# Shaping a minibinder against a metal-dependent hydrolase

Our target was a metal-dependent hydrolase from Chloroflexota.

Target sequence: MQSRAESIAAIRALPAQLREKVAGLTSEQLTAAYNAPEWTIAQNIHHLADTHMVCIRRFKLILTSPSFQFTGYDVNAIAEMPDAKDADIEYSLQILAGLHARWAILLENLSEDDWAKTGIASSPDRPDYSLEDLARLYARHGLNHLQQIQEVLDAMPA

Starting binder: MTEYEILRRLLEEARAELASASGEEAERLRRIIELAEDILGADALQMDSPPHRRWQLRRLRKARAQ

Modelled complex:
């Protein structure tokens, strides 16, 4: 099971790992659907920026509101928007760098009581999730998208 | 039985089996637990996407294969 410290380290490291993985790729390589029906490399990166800004906001809402309820959003529809398909990934990499740096500072300074705070699940038949649960889930979310990007790279023509 | 209920049952069974597992079997069970938790978490947080869910399910099936 991934520890709290491992989750924080993965969250801190993700933006640099993304930059390294996509270094030197052309606009065509970033936007071509080499691994269809899976997302392009650009979609993966923009999706991470879009979802992690929501995540960090959720962390702060849980910390400041004892009755915060998660609200849903359609990540697949968002990934099809023009900006989420665009070859210019630099804006999303910059968003992630800023978000993840501040996120790591927040996480490193939470008390044990803070880590135990929960958001209310969007459906009453689902469990509530603590900040510790969210940190584990989102650390793996980032690592899973690094792997999905690698699978697109592996599917590129030689 | 819904996909959610199937994954919850799998998670409960894998956690129970992990209590008496060691070595490579324990590592496999931990991977199954993590993958099931990720799918259930995406559902609970309403951040599902069909491509990501498909990717996770594929990896879960691979981890369960012996």
């Amino acid at each position: 099971m991934q520890s709290r410290a491992e989750s924080i380290a993965a969250i801190r490291a993700l933006p640099a790992q993304l930059r390294e993985k996509v270094a030197g790729l052309t606009s065509e390589q970033l936007t071509a659907a080499y691994n269809a029906p899976e997302w392009t490399i650009a979609q993966n990166i923009h999706h991470l920026a879009d979802t992690h800004m929501v995540c960090i906001r959720r962390f702060k809402l849980i910390l400041t509101s004892p009755s915060f309820q998660f609200t849903g959003y359609d990540v697949n529809a968002i990934a099809e928007m023009p900006d989420a398909k665009d070859a210019d990934i630099e804006y999303s990499l910059q968003i992630l760098a800023g978000l993840h740096a501040r996120w790591a500072i927040l996480l490193e300074n939470l008390s044990e009581d803070d880590w135990a705070k929960t958001g209310i699940a969007s459906s009453p038949d689902r469990p509530d999730y603590s900040l510790e649960d969210l940190a584990r889930l989102y650390a793996r979310h980032g690592l899973n998208h690094l792997q999905q990007i690698q699978e697109v790279l592996d599917a590129m023509p030689a | 039985m819904t996909e959610y209920e199937i994954l919850r049952r799998l998670l409960e069974e894998a956690r129970a089996e992990l209590a008496s597992a060691s070595g490579e079997e324990a590592e496999r069970l931990r991977r199954i637990i993590e993958l099931a938790e990720d799918i259930l978490g995406a559902d609970a947080l309403q951040m599902d996407s069909p491509p990501h869910r498909r990717w996770q399910l594929r990896r879960l099936r691979k981890a369960r294969a012996q």

Every structure and every effect on binding described here was predicted by a model, so take them as plausible estimates rather than measurements.

## 1. E34F

We began with E34F, which was predicted to destabilize the complex. Glu34, in the binder's second helix, had rested against the target's Arg140. Phenylalanine removed a negative charge beside that positive side chain, which may explain the loss, although the model could not place the variant reliably. The starting design remained our baseline.

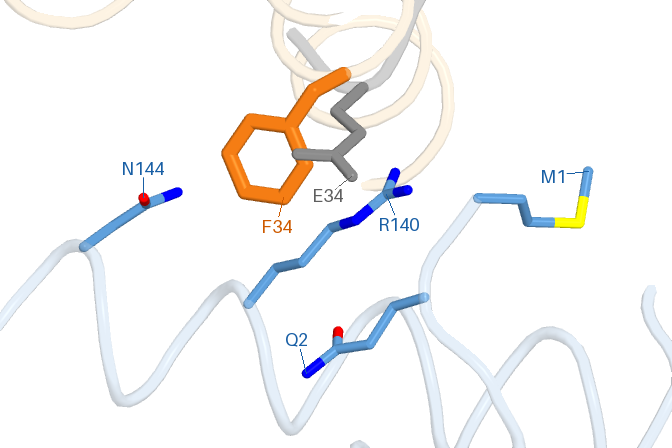
E34F, with the old side chain in gray, the new one in orange and target residues, including Arg140 and Asn144, in blue. Each close-up shows one of several predicted models, with close polar atoms joined by dashes; a bond that most other predictions lack is treated as absent in the text.

## 2. D38I/R59S

For D38I/R59S, the predicted effect was negative. The binder's Asp38 had formed a salt bridge with target Arg140 and a hydrogen bond with Asn144, neither of which an isoleucine side chain can make. Binder Arg59 had only grazed target Gln147. That made position 38 the likelier culprit, but the substitutions came together and the resulting structure was uncertain.

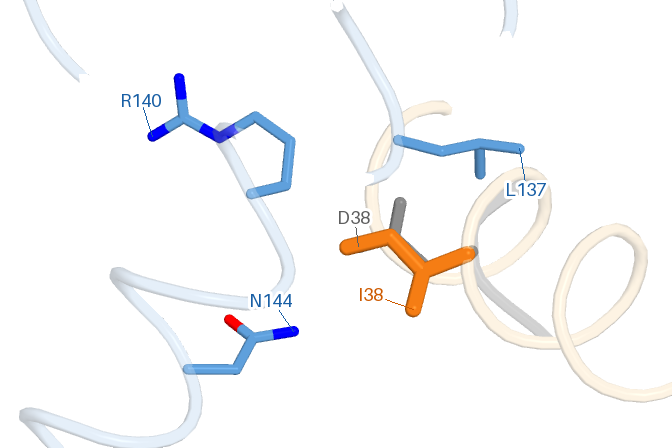
D38I beside the target's Leu137, Arg140 and Asn144.

## 3. E34R/E37D/A44M/R58P

The calculation strongly disfavored E34R/E37D/A44M/R58P. With no dependable new structure, we had to reason from the old one. Binder position 34 turned positive beside target Arg140, and position 37 lost reach toward Arg136 and Arg140. Methionine added bulk by target Tyr129. Proline, a helix breaker, replaced the binder arginine that had paired with target Glu38 and Glu151. Any of these could have mattered.

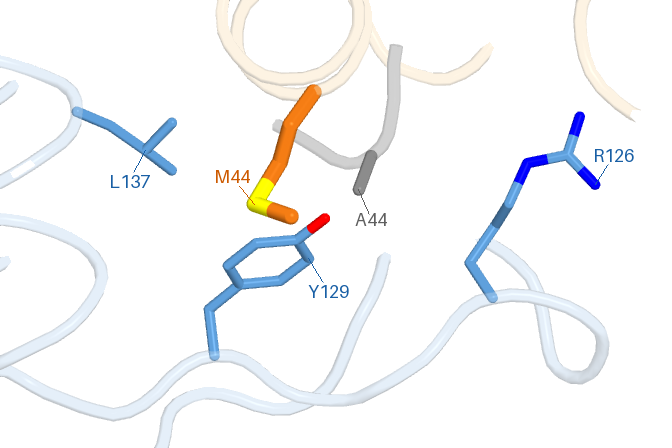
A44M, laid onto the earlier design's pose, near target Arg126, Tyr129 and Leu137.

## 4. P51V/H52T

P51V/H52T was predicted to stabilize the complex and became the baseline. Both positions sat at the start of the binder's third helix. Pro51 had leaned on target Trp39, whereas valine met Glu38. Thr52 kept the hydrogen bond to target Gln148 but gave up the contact with His145.

Now, something also happened nearby. The binder's loop residue Asp48 gained hydrogen bonds to target His47, His141 and His145, while binder Gln46 lost its hydrogen bonds and Arg54 its salt bridge. Perhaps the pair let the loop settle against the histidines, though neither substitution could be credited alone.

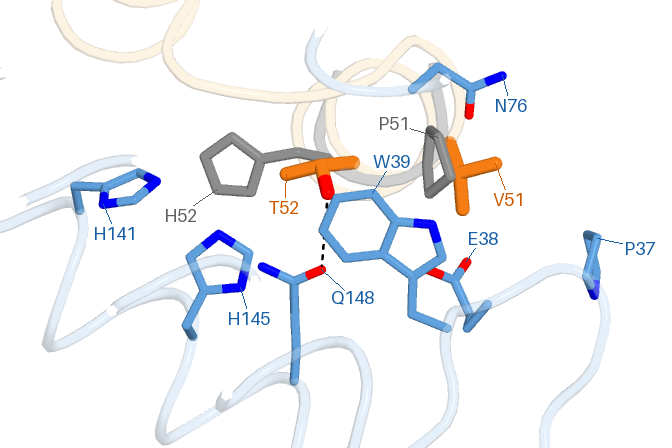
P51V/H52T among target residues including Glu38, Trp39, His145 and Gln148.

## 5. E37I/D48L/W55Y/R58H

Next came E37I/D48L/W55Y/R58H, which was far inferior by the score. Leucine could not reproduce the bonds from binder Asp48 to the target histidines. Gone too were the charged partners of target Arg140 and Glu38, and the broad tryptophan ring that had covered target Asn144, Gln147, Gln148 and Glu151. The binding geometry was left unresolved, and we could not divide the blame.

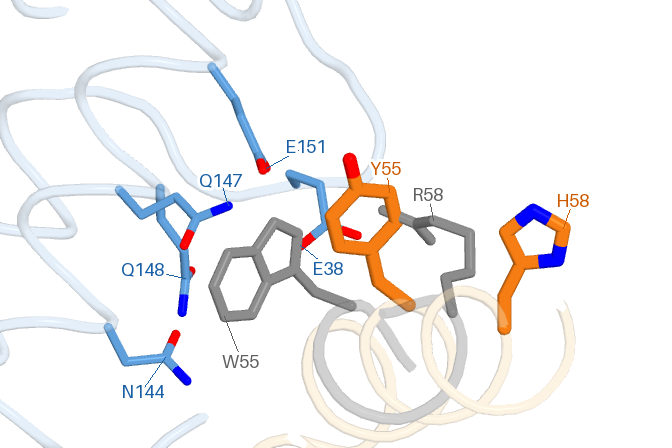
W55Y/R58H with target Glu38, Asn144, Gln147, Gln148 and Glu151.

## 6. E34D/L45A/T52L/R59L

E34D/L45A/T52L/R59L was predicted to be very harmful. Leu45, at the end of the binder's second helix, had nestled among target Phe70, Tyr129 and Leu134, and alanine probably left that hydrophobic patch underfilled. Position 52 also lost its hydroxyl beside target Gln148, the acid beside Arg140 shortened, and position 59 lost its charge. No trustworthy arrangement emerged to distinguish these effects.

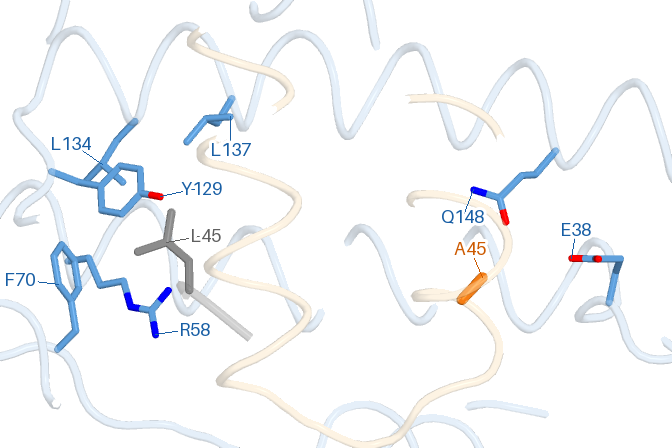
L45A, superimposed on the earlier design's pose, with target Phe70, Tyr129 and Leu134.

## 7. M47L/D48A/S49V/P50R

Changing consecutive residues with M47L/D48A/S49V/P50R had a strongly negative predicted effect. Binder Met47 had lain against target Leu137, Tyr138 and His141, Ser49 against Trp39 and Asn76, and Pro50 against Asn76. Removing the Asp48 carboxylate from the target histidines was one plausible cause, but the whole stretch changed and the model could not dock it with confidence.

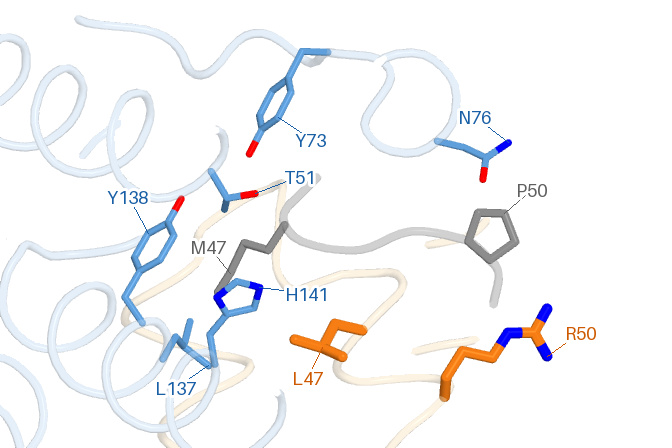
M47L/P50R, laid onto the earlier design's pose, near target Asn76, Leu137, Tyr138 and His141.

## 8. L45I/Q56R/R58Y/R59K

L45I/Q56R/R58Y/R59K was predicted to destabilize the complex severely. Isoleucine branches closer to the backbone than leucine and may have fitted poorly by target Phe70 and Leu134. Tyrosine at binder position 58 could not keep the salt bridge to target Glu38. Binder Gln56 and Arg59 had made only glancing contacts, but without a reliable structure we could not rule them out.

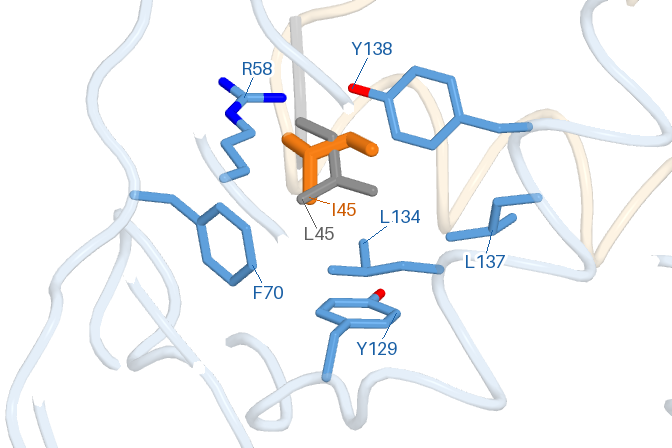
L45I amid target residues including Phe70, Tyr129 and Leu134.

## 9. L45F

The single substitution L45F was disfavored by the calculation. The binder's backbone still hydrogen-bonded to target Arg58, and the ring retained contact with Leu134, but it reached Leu137 in place of Phe70 and Tyr129. So being hydrophobic was apparently not enough: this patch seemed to prefer the shape of leucine.

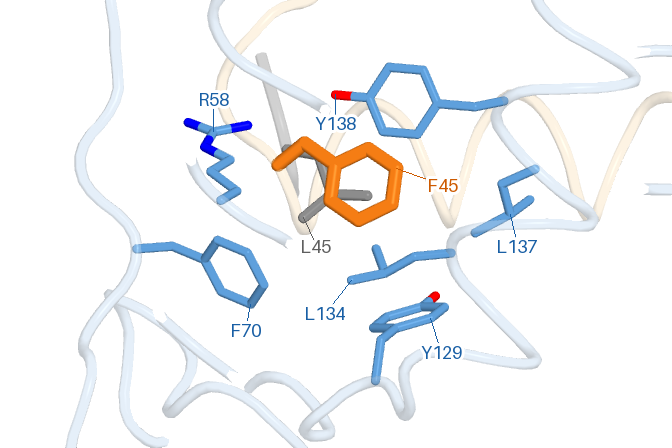
L45F with target Arg58, Phe70, Tyr129, Leu134 and Leu137.

## 10. D38Q/M47L/D48N/Q56N

By the score, D38Q/M47L/D48N/Q56N was greatly inferior to the baseline. Consider what happened when acids became amides. Binder Gln38 kept the hydrogen bond to target Asn144 but lost the salt bridge to Arg140. Binder Asn48 left the histidines and merely brushed target Val75.

Meanwhile, the binder's Leu47 still met target Tyr138 and His141, position 56 stayed marginal, and binder Asp43 lost its salt bridge. New hydrogen bonds from binder Tyr4 and Gln46 did not compensate. The missing charges were a reasonable explanation, though this design did not isolate them.

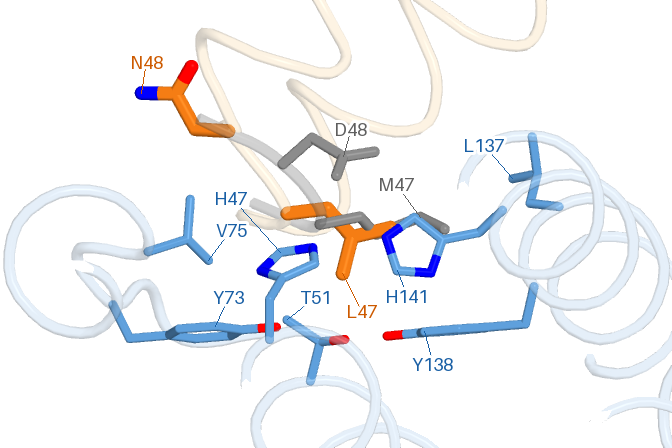
M47L/D48N near target His47, Thr51, Val75, Tyr138 and His141.

## 11. D48T

On its own, D48T was predicted to be harmful. Threonine abandoned target His47, His141 and His145, resting instead on Asp74 and forming backbone hydrogen bonds with Val75 and Asn76. Its binder neighbor Met47 lost contact with target Tyr138 and His141. This was our cleanest evidence that aspartate helped hold the loop against the histidines.

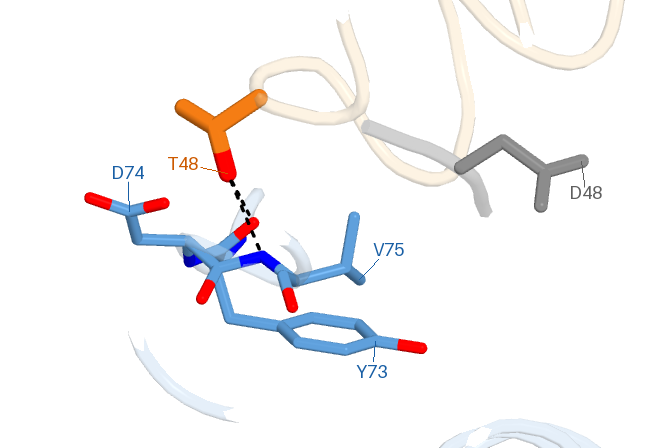
D48T, with the old binder laid onto the new pose, beside target Tyr73, Asp74 and Val75.

## 12. L45E

With L45E, the predicted effect was sharply negative. Where leucine had met target Phe70, Tyr129 and Leu134, the binder now offered a carboxylate. Stripping water from a charge to bury it among hydrophobic groups is costly. That was the probable reason, although the model settled on no convincing complex.

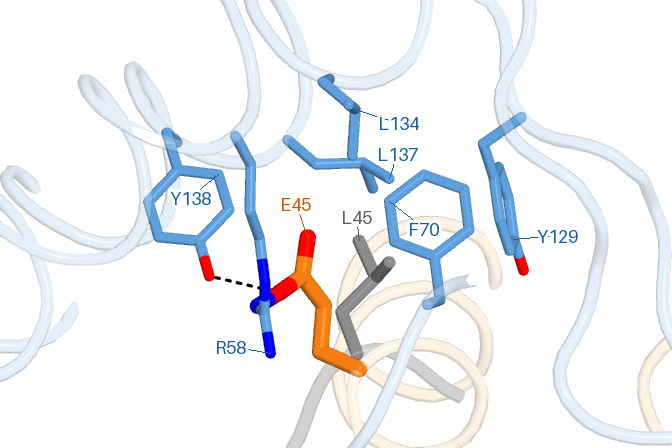
L45E and surrounding target residues, including Phe70, Tyr129 and Leu134.

## 13. M47Y

The calculation favored M47Y, and it joined P51V/H52T in the baseline. Like methionine, this loop tyrosine lay against target Tyr138 and His141, but it exchanged Leu137 for Thr51 and lost the backbone hydrogen bonds to His47 and His141. Elsewhere, binder Ala44 reached target Arg126, and binder Gln46 regained its bond to the backbone of target Gly72. A broad, rigid ring may have suited these aromatic neighbors better than a flexible chain.

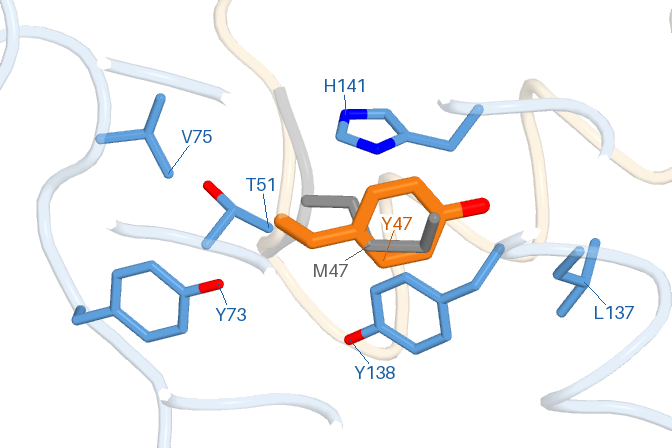
M47Y among target Thr51, Leu137, Tyr138 and His141.

## 14. L40G/D43E

Against that baseline, L40G/D43E was inferior by the score. Binder Asp43 had formed a salt bridge with target Arg126, which the longer glutamate hardly contacted despite having the same charge. Binder position 40 stayed peripheral, but glycine may have loosened the second helix. A new backbone hydrogen bond from binder Tyr47 to target His47 did not make up the difference.

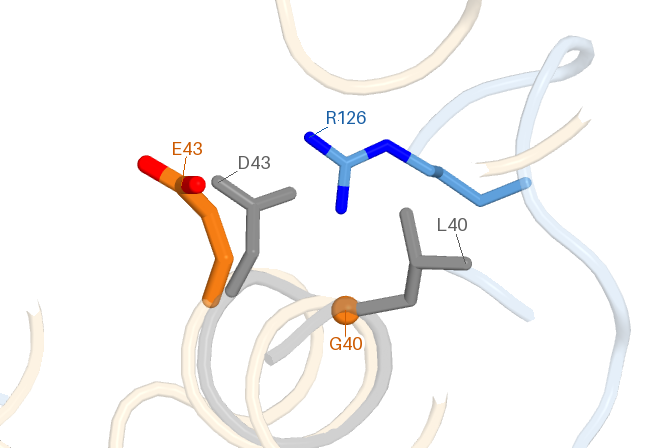
L40G/D43E beside the target's Arg126.

## 15. Y4R/A44D/P50D/V51K

Y4R/A44D/P50D/V51K was predicted to be helpful, and the whole set was carried forward. Binder Asp44 kept alanine's contacts while adding a salt bridge to target Arg126 and a hydrogen bond to Tyr129. Binder Asp43 gave up its own bridge to that arginine, and Arg4 only skimmed the loop where Tyr4 had rested.

In the binder's third helix, Asp50 hydrogen-bonded to target Asn76, which proline had scarcely reached. Binder Lys51 stretched along target Pro37, Glu38 and Trp39, bonding to the Pro37 backbone. Better polar pairing plausibly explained the gain, but the credit belonged to the group.

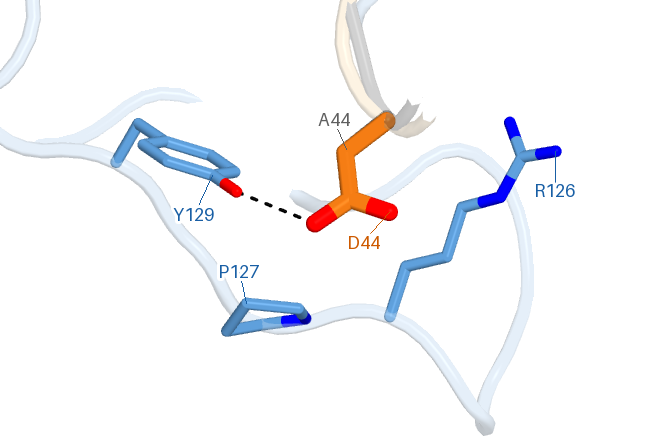
A44D with target Arg126, Pro127 and Tyr129.

## 16. S49R

S49R was predicted to destabilize the complex greatly, so the baseline stood. The small Ser49 in the binder's loop had tucked against target Trp39. A long, charged arginine may have crowded that space and disturbed the adjacent Asp48, but the variant's placement was too uncertain to tell.

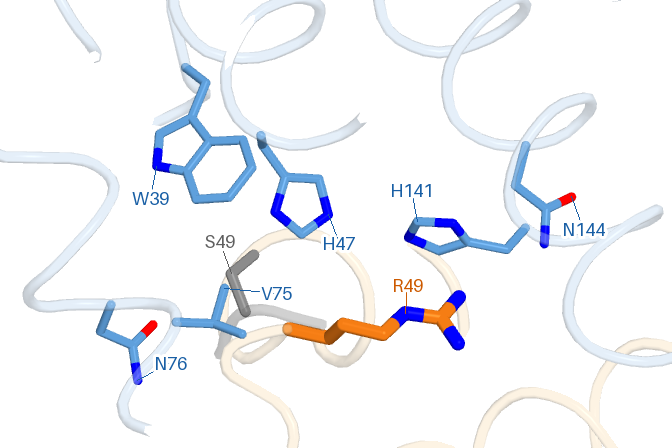
S49R, overlaid on the earlier design's pose, near target Trp39, His47, Asn76 and His141.

## What the predictions favored

The best overall was design 15, far superior to the start by the score and carrying Y4R/A44D/M47Y/P50D/P51K/H52T.

Final binder: MTEREILRRLLEEARAELASASGEEAERLRRIIELAEDILGADDLQYDSDKTRRWQLRRLRKARAQ

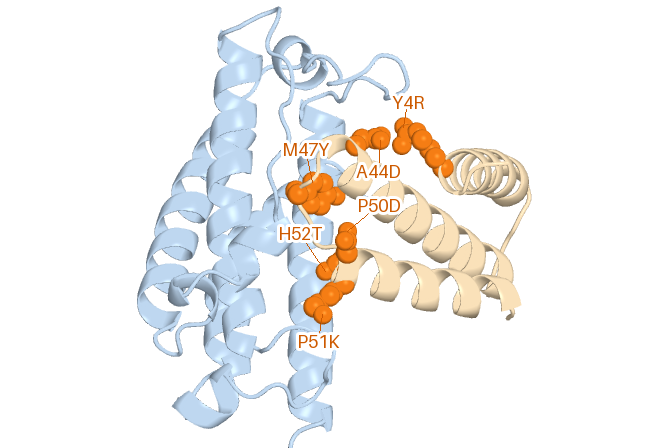
The whole final complex, with the target in pale blue, the binder in pale orange and side chains that differ from the start as orange spheres.

So what did this target want from a binder? At the center, the predictions favored leucine at 45 for the target's hydrophobic patch, tyrosine at 47 against Tyr138 and His141, aspartate at 48 for the histidines, and a small serine at 49 beside Trp39. Single substitutions supported each of these preferences.

Along the binder's second helix, they favored acids at 34, 37, 38 and 44, facing the target's Arg126, Arg136 and Arg140. In the third helix, they favored hydrogen-bonding side chains at 50, 51 and 52, tryptophan at 55 across the target helix, and arginines at 58 and 59 opposite target Glu38 and Glu151. Apart from position 34, these rested on contacts and grouped substitutions, and so were less certain.

The changes to avoid, by these predictions, were removing the acids that faced the target's arginines and histidines, putting phenylalanine or glutamate at binder position 45, and placing a bulky, charged side chain at 49.